Reshaping a minibinder against a ribosomal subunit interface protein

The target is a ribosomal subunit interface protein from Burkholderiales, or possibly one domain of it.

Target sequence: MHIQLNTDNILSANESLARDVEAILDSALGRFDARLTRVEVHLNDVNSSQKTGPADIRCMLEARVTGSEPVAVTDHGPTVDVAVRGAGGKMQRALDSALGRRNDHRHDKPDLAAEV

Starting binder, 65 residues: QRRHLELWPFDLDDEEYKRLNERLFEAAERLERDPGAREEYRRAARRFRRYQRRNYARYRRRLAQ

Computed backbone of the complex, before any changes:
């Protein structure tokens, strides 16, 4: 899958951050790779304009799913790692529901009798 | 071979970026709770991407530094 990482001055996009984010998302979303063409990651420090208070990192993920509308989730955490892992977990759940619902719309009864 | 990671180091001194980014997050949070917010999210995402396209060369140069 292709990953776009959108950050800001405070979080400083670099190869180390990018590699960490990629590893987390590969672990969380790798099983959906056949259905994902692109994942966009948006990262901010929510308190960047305020120099006080605990760190609050905000993450949004948008997954482009073949044959479906994009799926978007958000999460927060005290670090990039926590925020991205949290959003990754939410995306897993959302993709399971979206892809499961598509399969479920057949609303199956057993088809084995149909051949007779 | 699938190592294509696209990086965007957005500028917090850019008020347009901050406004568009905030609206994108708000729309995403709403869409997470309410499927009826899909058009609102699509609009916010489209505006954010338009900003990216207009500023592509600027942000590519920031990565090269």

Structures here are computed rather than measured, and every effect on binding is a prediction from the modelled interface.

The binder's strand pairs with a target strand through backbone hydrogen bonds from binder Glu6, Trp8 and Phe10. Its two helices lie across the target's sheet, where binder Leu24, Phe25, Ala28 and Tyr41 gather around target Met60, with salt bridges nearby. Each mutant is built on the best design so far, the baseline, and compared with it. All substitutions are in the binder.

Mutant 1. With Phe25 to Glu and Tyr41 to His, predicted binding falls sharply. In the baseline's helices, Phe25 rests against target His42, Arg58, Cys59 and Met60, while Tyr41 covers target Met60, Glu62 and Ala72 and hydrogen bonds to that glutamate. The mutant cannot be placed reliably on the target. A charge and a smaller, more polar ring probably cover this patch poorly, though their effects cannot be separated.

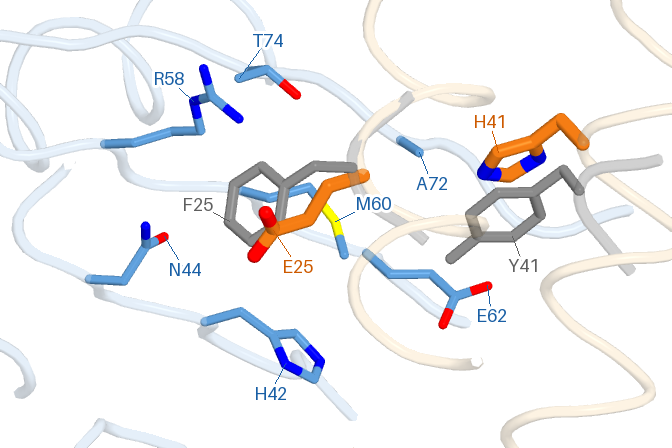
Phe25 to Glu and Tyr41 to His, with old side chains gray, new ones orange and target residues, including His42, Met60 and Glu62, blue. Only one of the repeated predictions is pictured each time, with dashes for its possible hydrogen bonds; the text follows the consensus of the predictions, so the two can differ.

Mutant 2. With Leu12 to Lys, the modelled association seems to hold. Both side chains at this loop position lie against target Asp8 and Ile10, so lysine's hydrocarbon stem may stand in for leucine. Binder Arg38 gains a salt bridge to target Glu69, but the baseline stays.

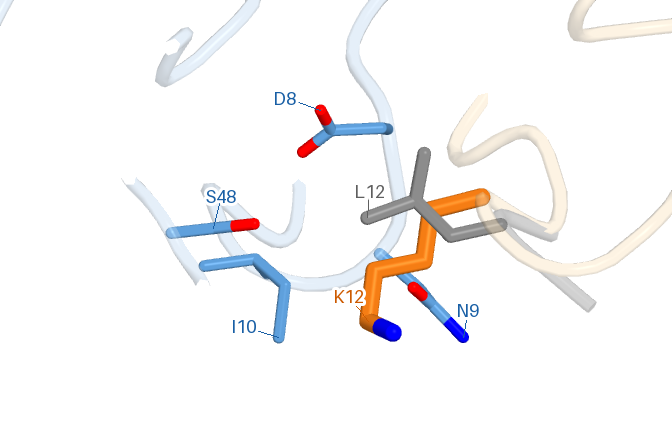
Leu12 to Lys beside target Asp8, Asn9, Ile10 and Ser48.

Mutant 3. Arg2 to Ser and Leu5 to Ala make the binder less sticky in the prediction. The loop's salt bridge from Arg2 to target Asp33 disappears. On the strand, Ala5 keeps target Ile3 but cannot reach target Ala18 as leucine does, and binder Gln52 loses its hydrogen bond to target Gln4. Either shortened side chain could be responsible.

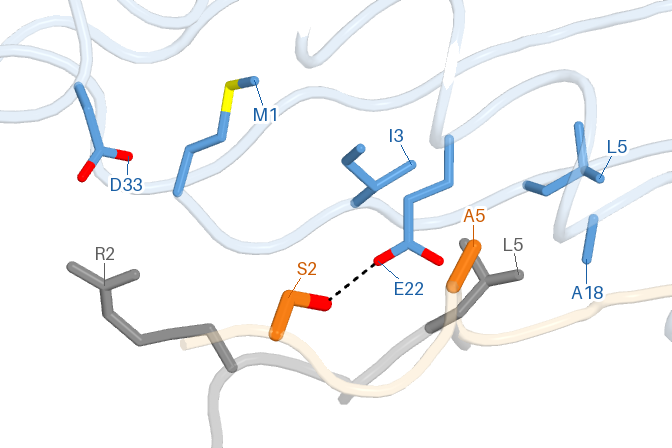
Arg2 to Ser and Leu5 to Ala, with target residues including Ile3, Ala18 and Asp33.

Mutant 4. Computed binding drops steeply after Phe10 to Arg and Arg62 to Tyr. Phe10 lies against target Asn6 and Thr7 and pairs its backbone with target Thr7 and Asn9, whereas Arg10 only grazes that Asn9. Binder Glu6 also loses its backbone bonds, and Tyr62 gives up a faint loop contact with target Asn9. Disrupted strand pairing is the likely cost, although neither substitution is tested alone.

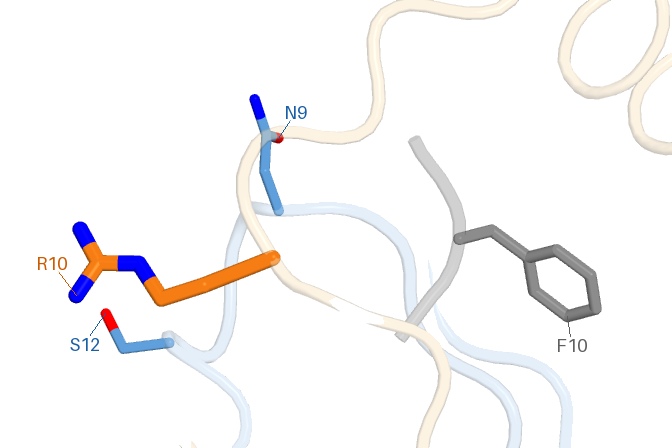
Phe10 to Arg near target Asn9 and Ser12, with the old binder overlaid on the new pose.

Mutant 5. With Phe25 to Leu and Ala45 to Gln, the predicted association deteriorates greatly. Leu25 keeps target Arg58 and Met60 and reaches target Asn44, but leaves target His42 and Cys59. Binder Asn21 and Glu22 lose their polar links to the target. New bonds, from Gln45 in the second helix to target Glu62 and from binder Glu29 to target Arg58, do not compensate. The site may need a broad aromatic ring, but both replacements of Phe25 come with a second change.

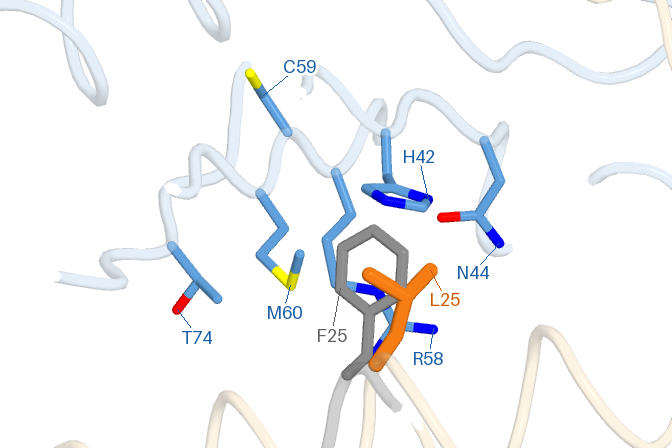
Phe25 to Leu among target residues including His42, Asn44, Arg58 and Met60.

Mutant 6. Glu29 to Asn and Arg38 to Leu leave the modelled binder less sticky. In the first helix, Glu29 rests on target Thr74, which the shorter asparagine hardly reaches. In the second, Leu38 settles against target Glu69, where arginine makes only light contact. Lost reach or the removal of two charges could explain the decline.

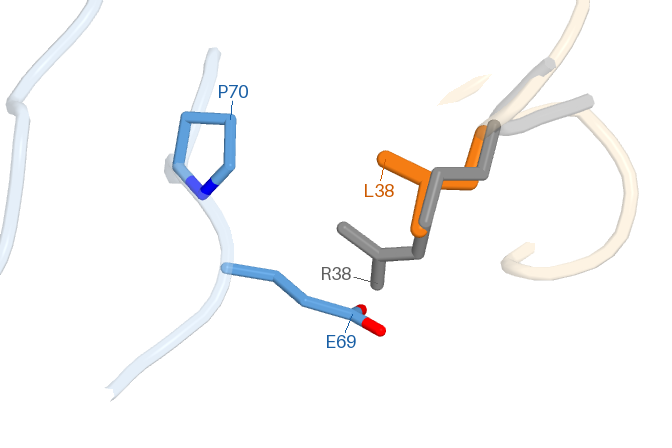
Arg38 to Leu beside target Glu69 and Pro70.

Mutant 7. Predicted binding rises after Gln1 to Ser. Neither residue at this end of the chain makes lasting contact with the target, so the contacts do not explain the gain. Ser1 is carried forward in the new baseline.

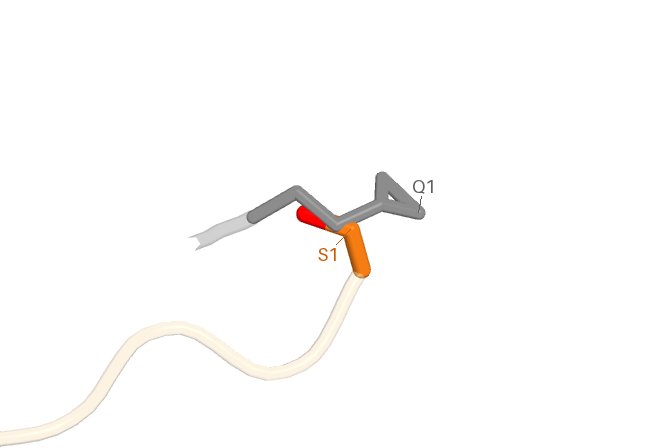
Gln1 to Ser, with no target residue near enough to draw.

Mutant 8. With Leu5 to Ile and Ala45 to Met, the computed association weakens. Ile5 keeps target Ala18 but trades target Ile3 for target Glu22. Met45 presses against target Glu62, which alanine only brushes, and binder Leu24 leaves target His42. As in mutant 5, a larger residue at position 45 accompanies a decline, suggesting crowding without proving it.

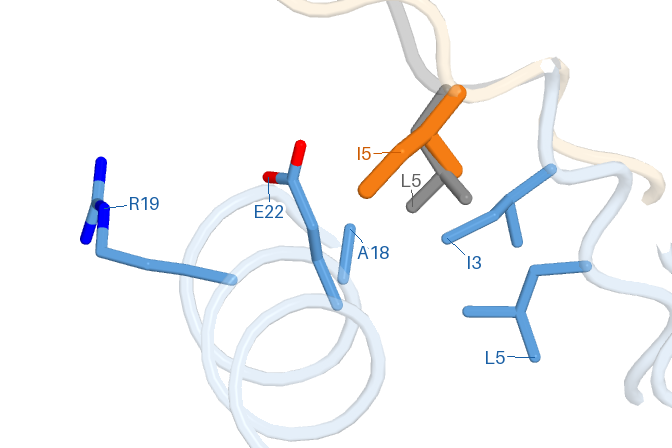
Leu5 to Ile among target Ile3, Leu5, Ala18, Arg19 and Glu22.

Mutant 9. Leu7 to Phe and Phe10 to Pro render the binder far less sticky in the model. Position 7 exchanges packing on target Leu5 for a backbone bond to target Thr7. Pro10 loses the backbone bonds to target Thr7 and Asn9, and binder Glu6 loses its bond to target Ile3. Proline has no amide hydrogen to donate and probably disrupts the pairing, though the bulkier Phe7 may contribute.

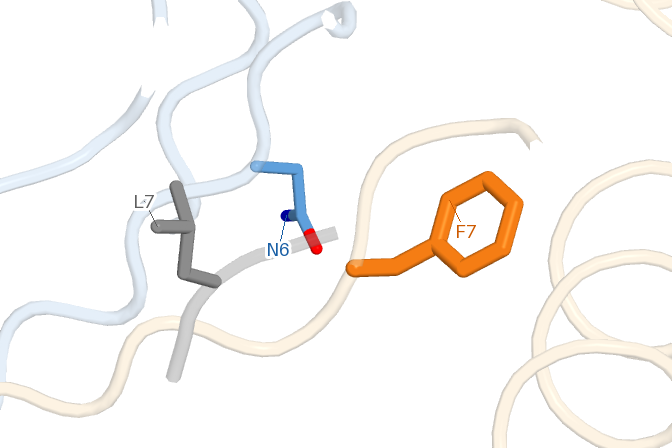
Leu7 to Phe near target Asn6, with the old binder overlaid on the new pose.

Mutant 10. Predicted binding moves neither up nor down after Arg23 to Lys. This first-helix position has no sustained target contact in either form, and the positive charge is preserved. The baseline stays.

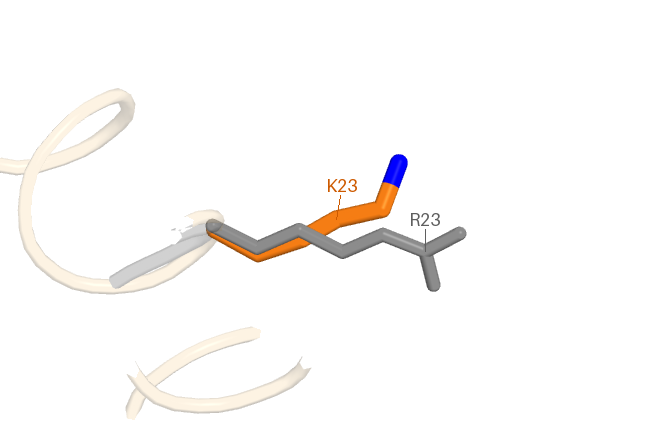
Arg23 to Lys, with no target residue within drawing range.

Mutant 11. With Leu5 to Ile and Lys18 to Arg, the modelled association is about the same. Ile5 keeps target Ile3 and Ala18 and adds target Leu5, while helix position 18 stays out of contact. Binder Arg38 gains a salt bridge to target Glu69, but hydrogen bonds to target His2 and Asn6 go. Isoleucine appears tolerated, which casts more suspicion on Met45 in mutant 8. Neither substitution is kept.

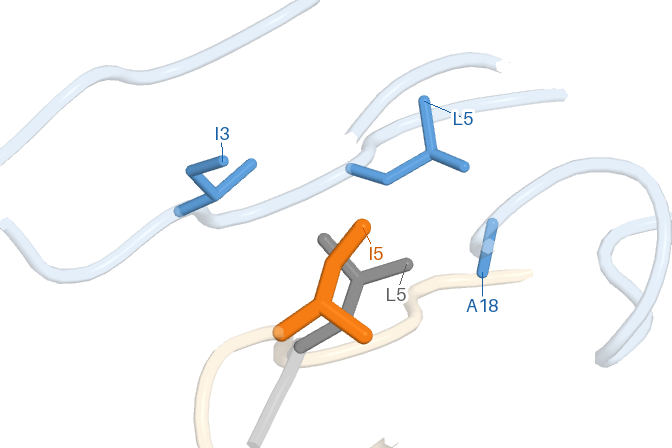
Leu5 to Ile beside target Ile3, Leu5 and Ala18.

Mutant 12. Tyr17 to Trp makes the binder no more or less sticky by prediction. From the first helix, tyrosine hydrogen bonds to target Asn44, whereas tryptophan only skims it and target Asp8. Binder Leu12 gains contact with target Ser48 as binder Glu6 and Phe10 shed some contacts. The tyrosine's bond seems dispensable, but the baseline stays.

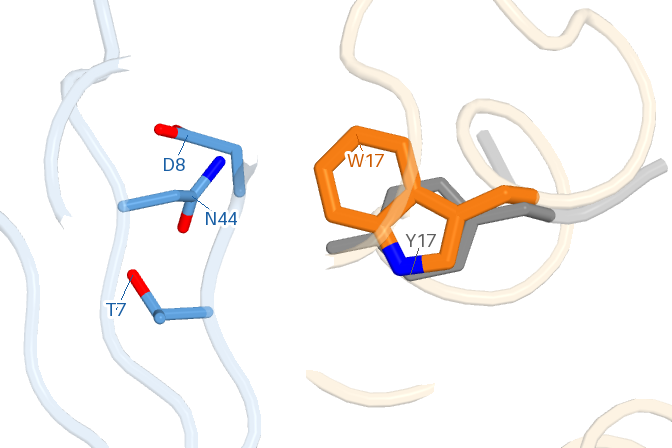
Tyr17 to Trp near target Thr7, Asp8 and Asn44.

Mutant 13. Computed binding improves after Leu5 to Ile and Pro9 to Asn. Ile5 keeps target Ile3 and Ala18. Where proline only brushes target Thr7 and Ser12, Asn9 hydrogen bonds to the backbone of target Ala13. Binder Leu7 also gains packing on that alanine, although binder Glu6 loses its salt bridge to target Arg38 and binder Phe10 its packing on target Thr7. Since Ile5 brings no gain in its other pairings, the new hydrogen bond is a plausible cause, but Asn9 is never tested alone. Both substitutions enter the baseline.

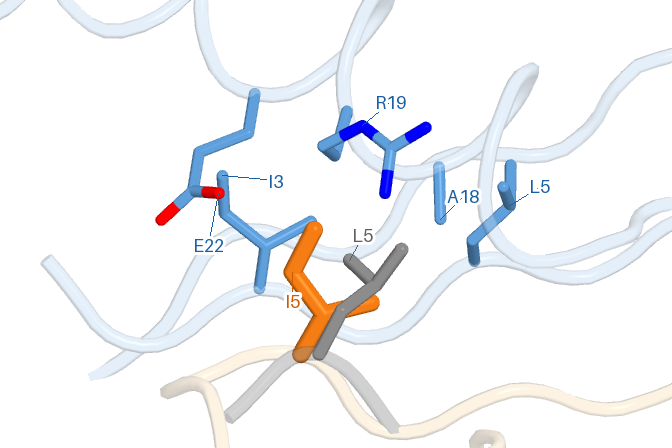
Leu5 to Ile with target Ile3, Leu5, Ala18, Arg19 and Glu22.

Mutant 14. With Asp11 to Thr, the predicted association deteriorates. Aspartate makes only glancing contact with target Asn9, and threonine makes none that lasts. So small a change explains little, though aspartate may help shape the loop leaving the strand.

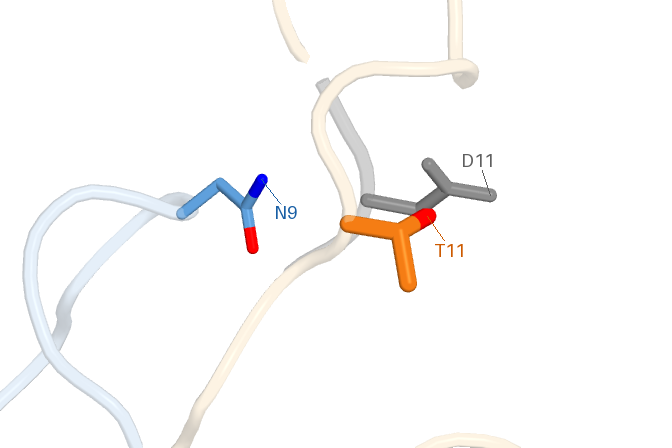
Asp11 to Thr near target Asn9.

Mutant 15. His4 to Glu leaves the modelled binder about as sticky as before. Just ahead of the strand, a backbone bond to target Ile3 gives way to light contact with target His2 and Ile3. Binder Asp11 gains a hydrogen bond to target Asn9, perhaps offsetting the loss. His4 remains.

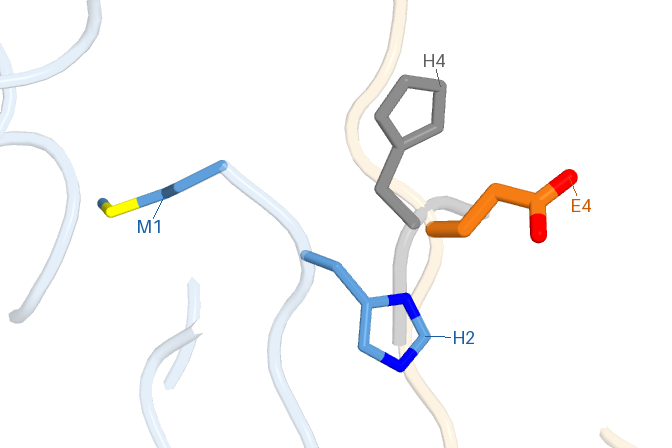
His4 to Glu beside target Met1 and His2.

Mutant 16. Predicted binding stays level after Leu12 to Val. Valine preserves both the packing on target Asp8 and Ile10 and the backbone's hydrogen bond to target Asn9. Together with the lysine result, this suggests a permissive position. Leu12 remains.

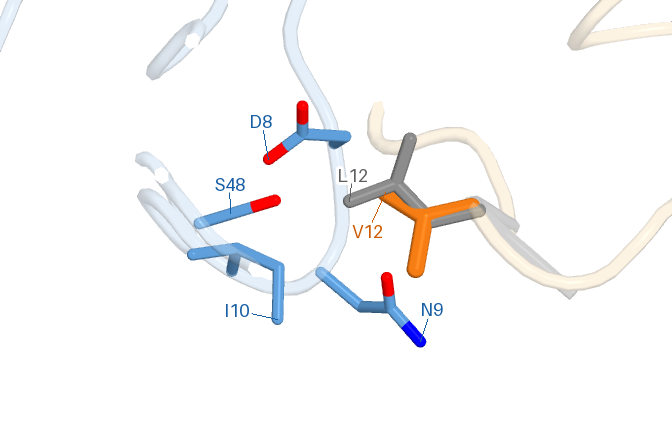
Leu12 to Val beside target Asp8, Asn9, Ile10 and Ser48.

Mutant 17. With Ala64 to Leu, the computed association seems unchanged. In the binder's tail, leucine rests on target Glu15, which alanine scarcely reaches. Binder Asn9 gains contact with target Ser12, while binder Glu6 loses a hydrogen bond to target Gln4. Extra hydrocarbon against a charged residue probably offers little, and the baseline stays.

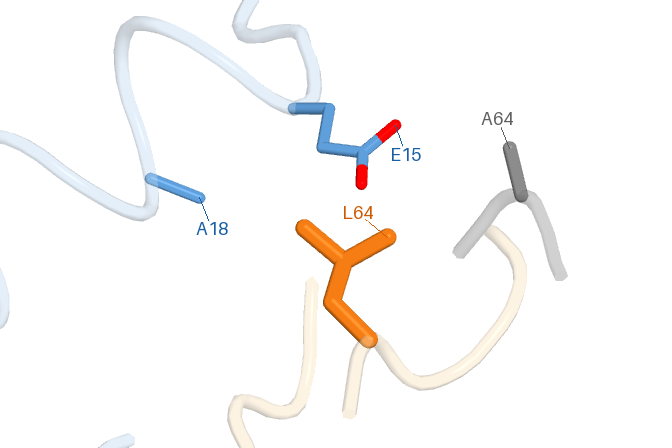
Ala64 to Leu near target Glu15 and Ala18, with the old binder overlaid on the new pose.

Mutant 18. Arg38 to Met has no appreciable effect on predicted stickiness. In this baseline, arginine forms a salt bridge with target Glu69 and a hydrogen bond to the backbone of target Pro70. Methionine simply lies against both, so the charge seems optional. That hints at Asn29 as the cost in mutant 6, although the replacement and baseline differ. Arg38 remains.

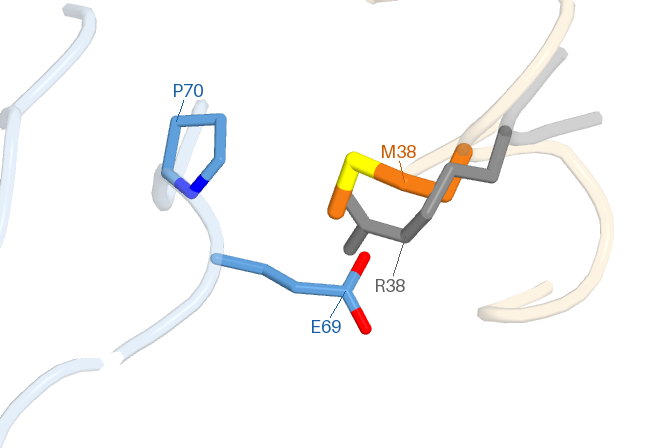
Arg38 to Met beside target Glu69 and Pro70.

The best design is mutant 13, carrying Gln1 to Ser, Leu5 to Ile and Pro9 to Asn. It is predicted to bind far better than the start, with a confidently modelled interface.

Final binder: SRRHIELWNFDLDDEEYKRLNERLFEAAERLERDPGAREEYRRAARRFRRYQRRNYARYRRRLAQ

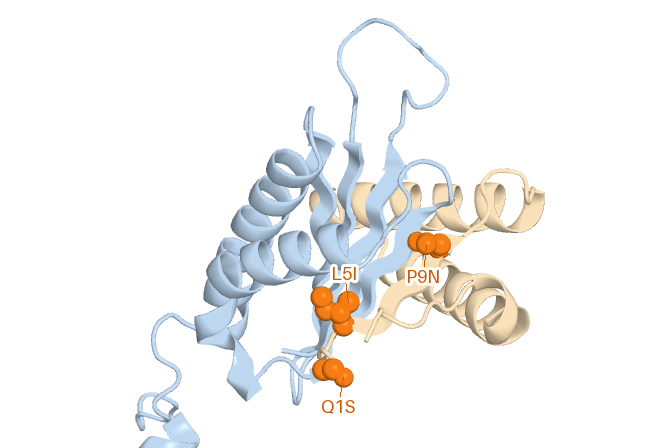
The final complex, with the target pale blue, the binder pale orange and side chains that differ from the start as orange spheres.

Against this target, the predictions favor an intact paired strand through binder Glu6, Trp8 and Phe10. They favor leucine or isoleucine at binder position 5, reaching target Ile3 and Ala18, and a hydrogen-bonding asparagine at 9, facing target Ala13. On the helices, the preferred designs keep aromatic Phe25 and Tyr41 over target Met60, with a small alanine at 45. They also retain salt bridges from binder Glu22, Glu32 and Arg49 to target Arg58, Lys90 and the Glu40 and Glu62 pair, respectively, though these are not tested directly.

Binder Ser1 and Asp11 are favored for reasons the contacts leave unclear, while positions 4, 12, 17, 23, 38 and 64 tolerate the single substitutions tried. The predictions argue against threonine at 11 and, on the evidence of paired substitutions only, against proline or arginine at 10, loss of the aromatic pair, bulk at 45 and shorter side chains at 2, 5 or 29.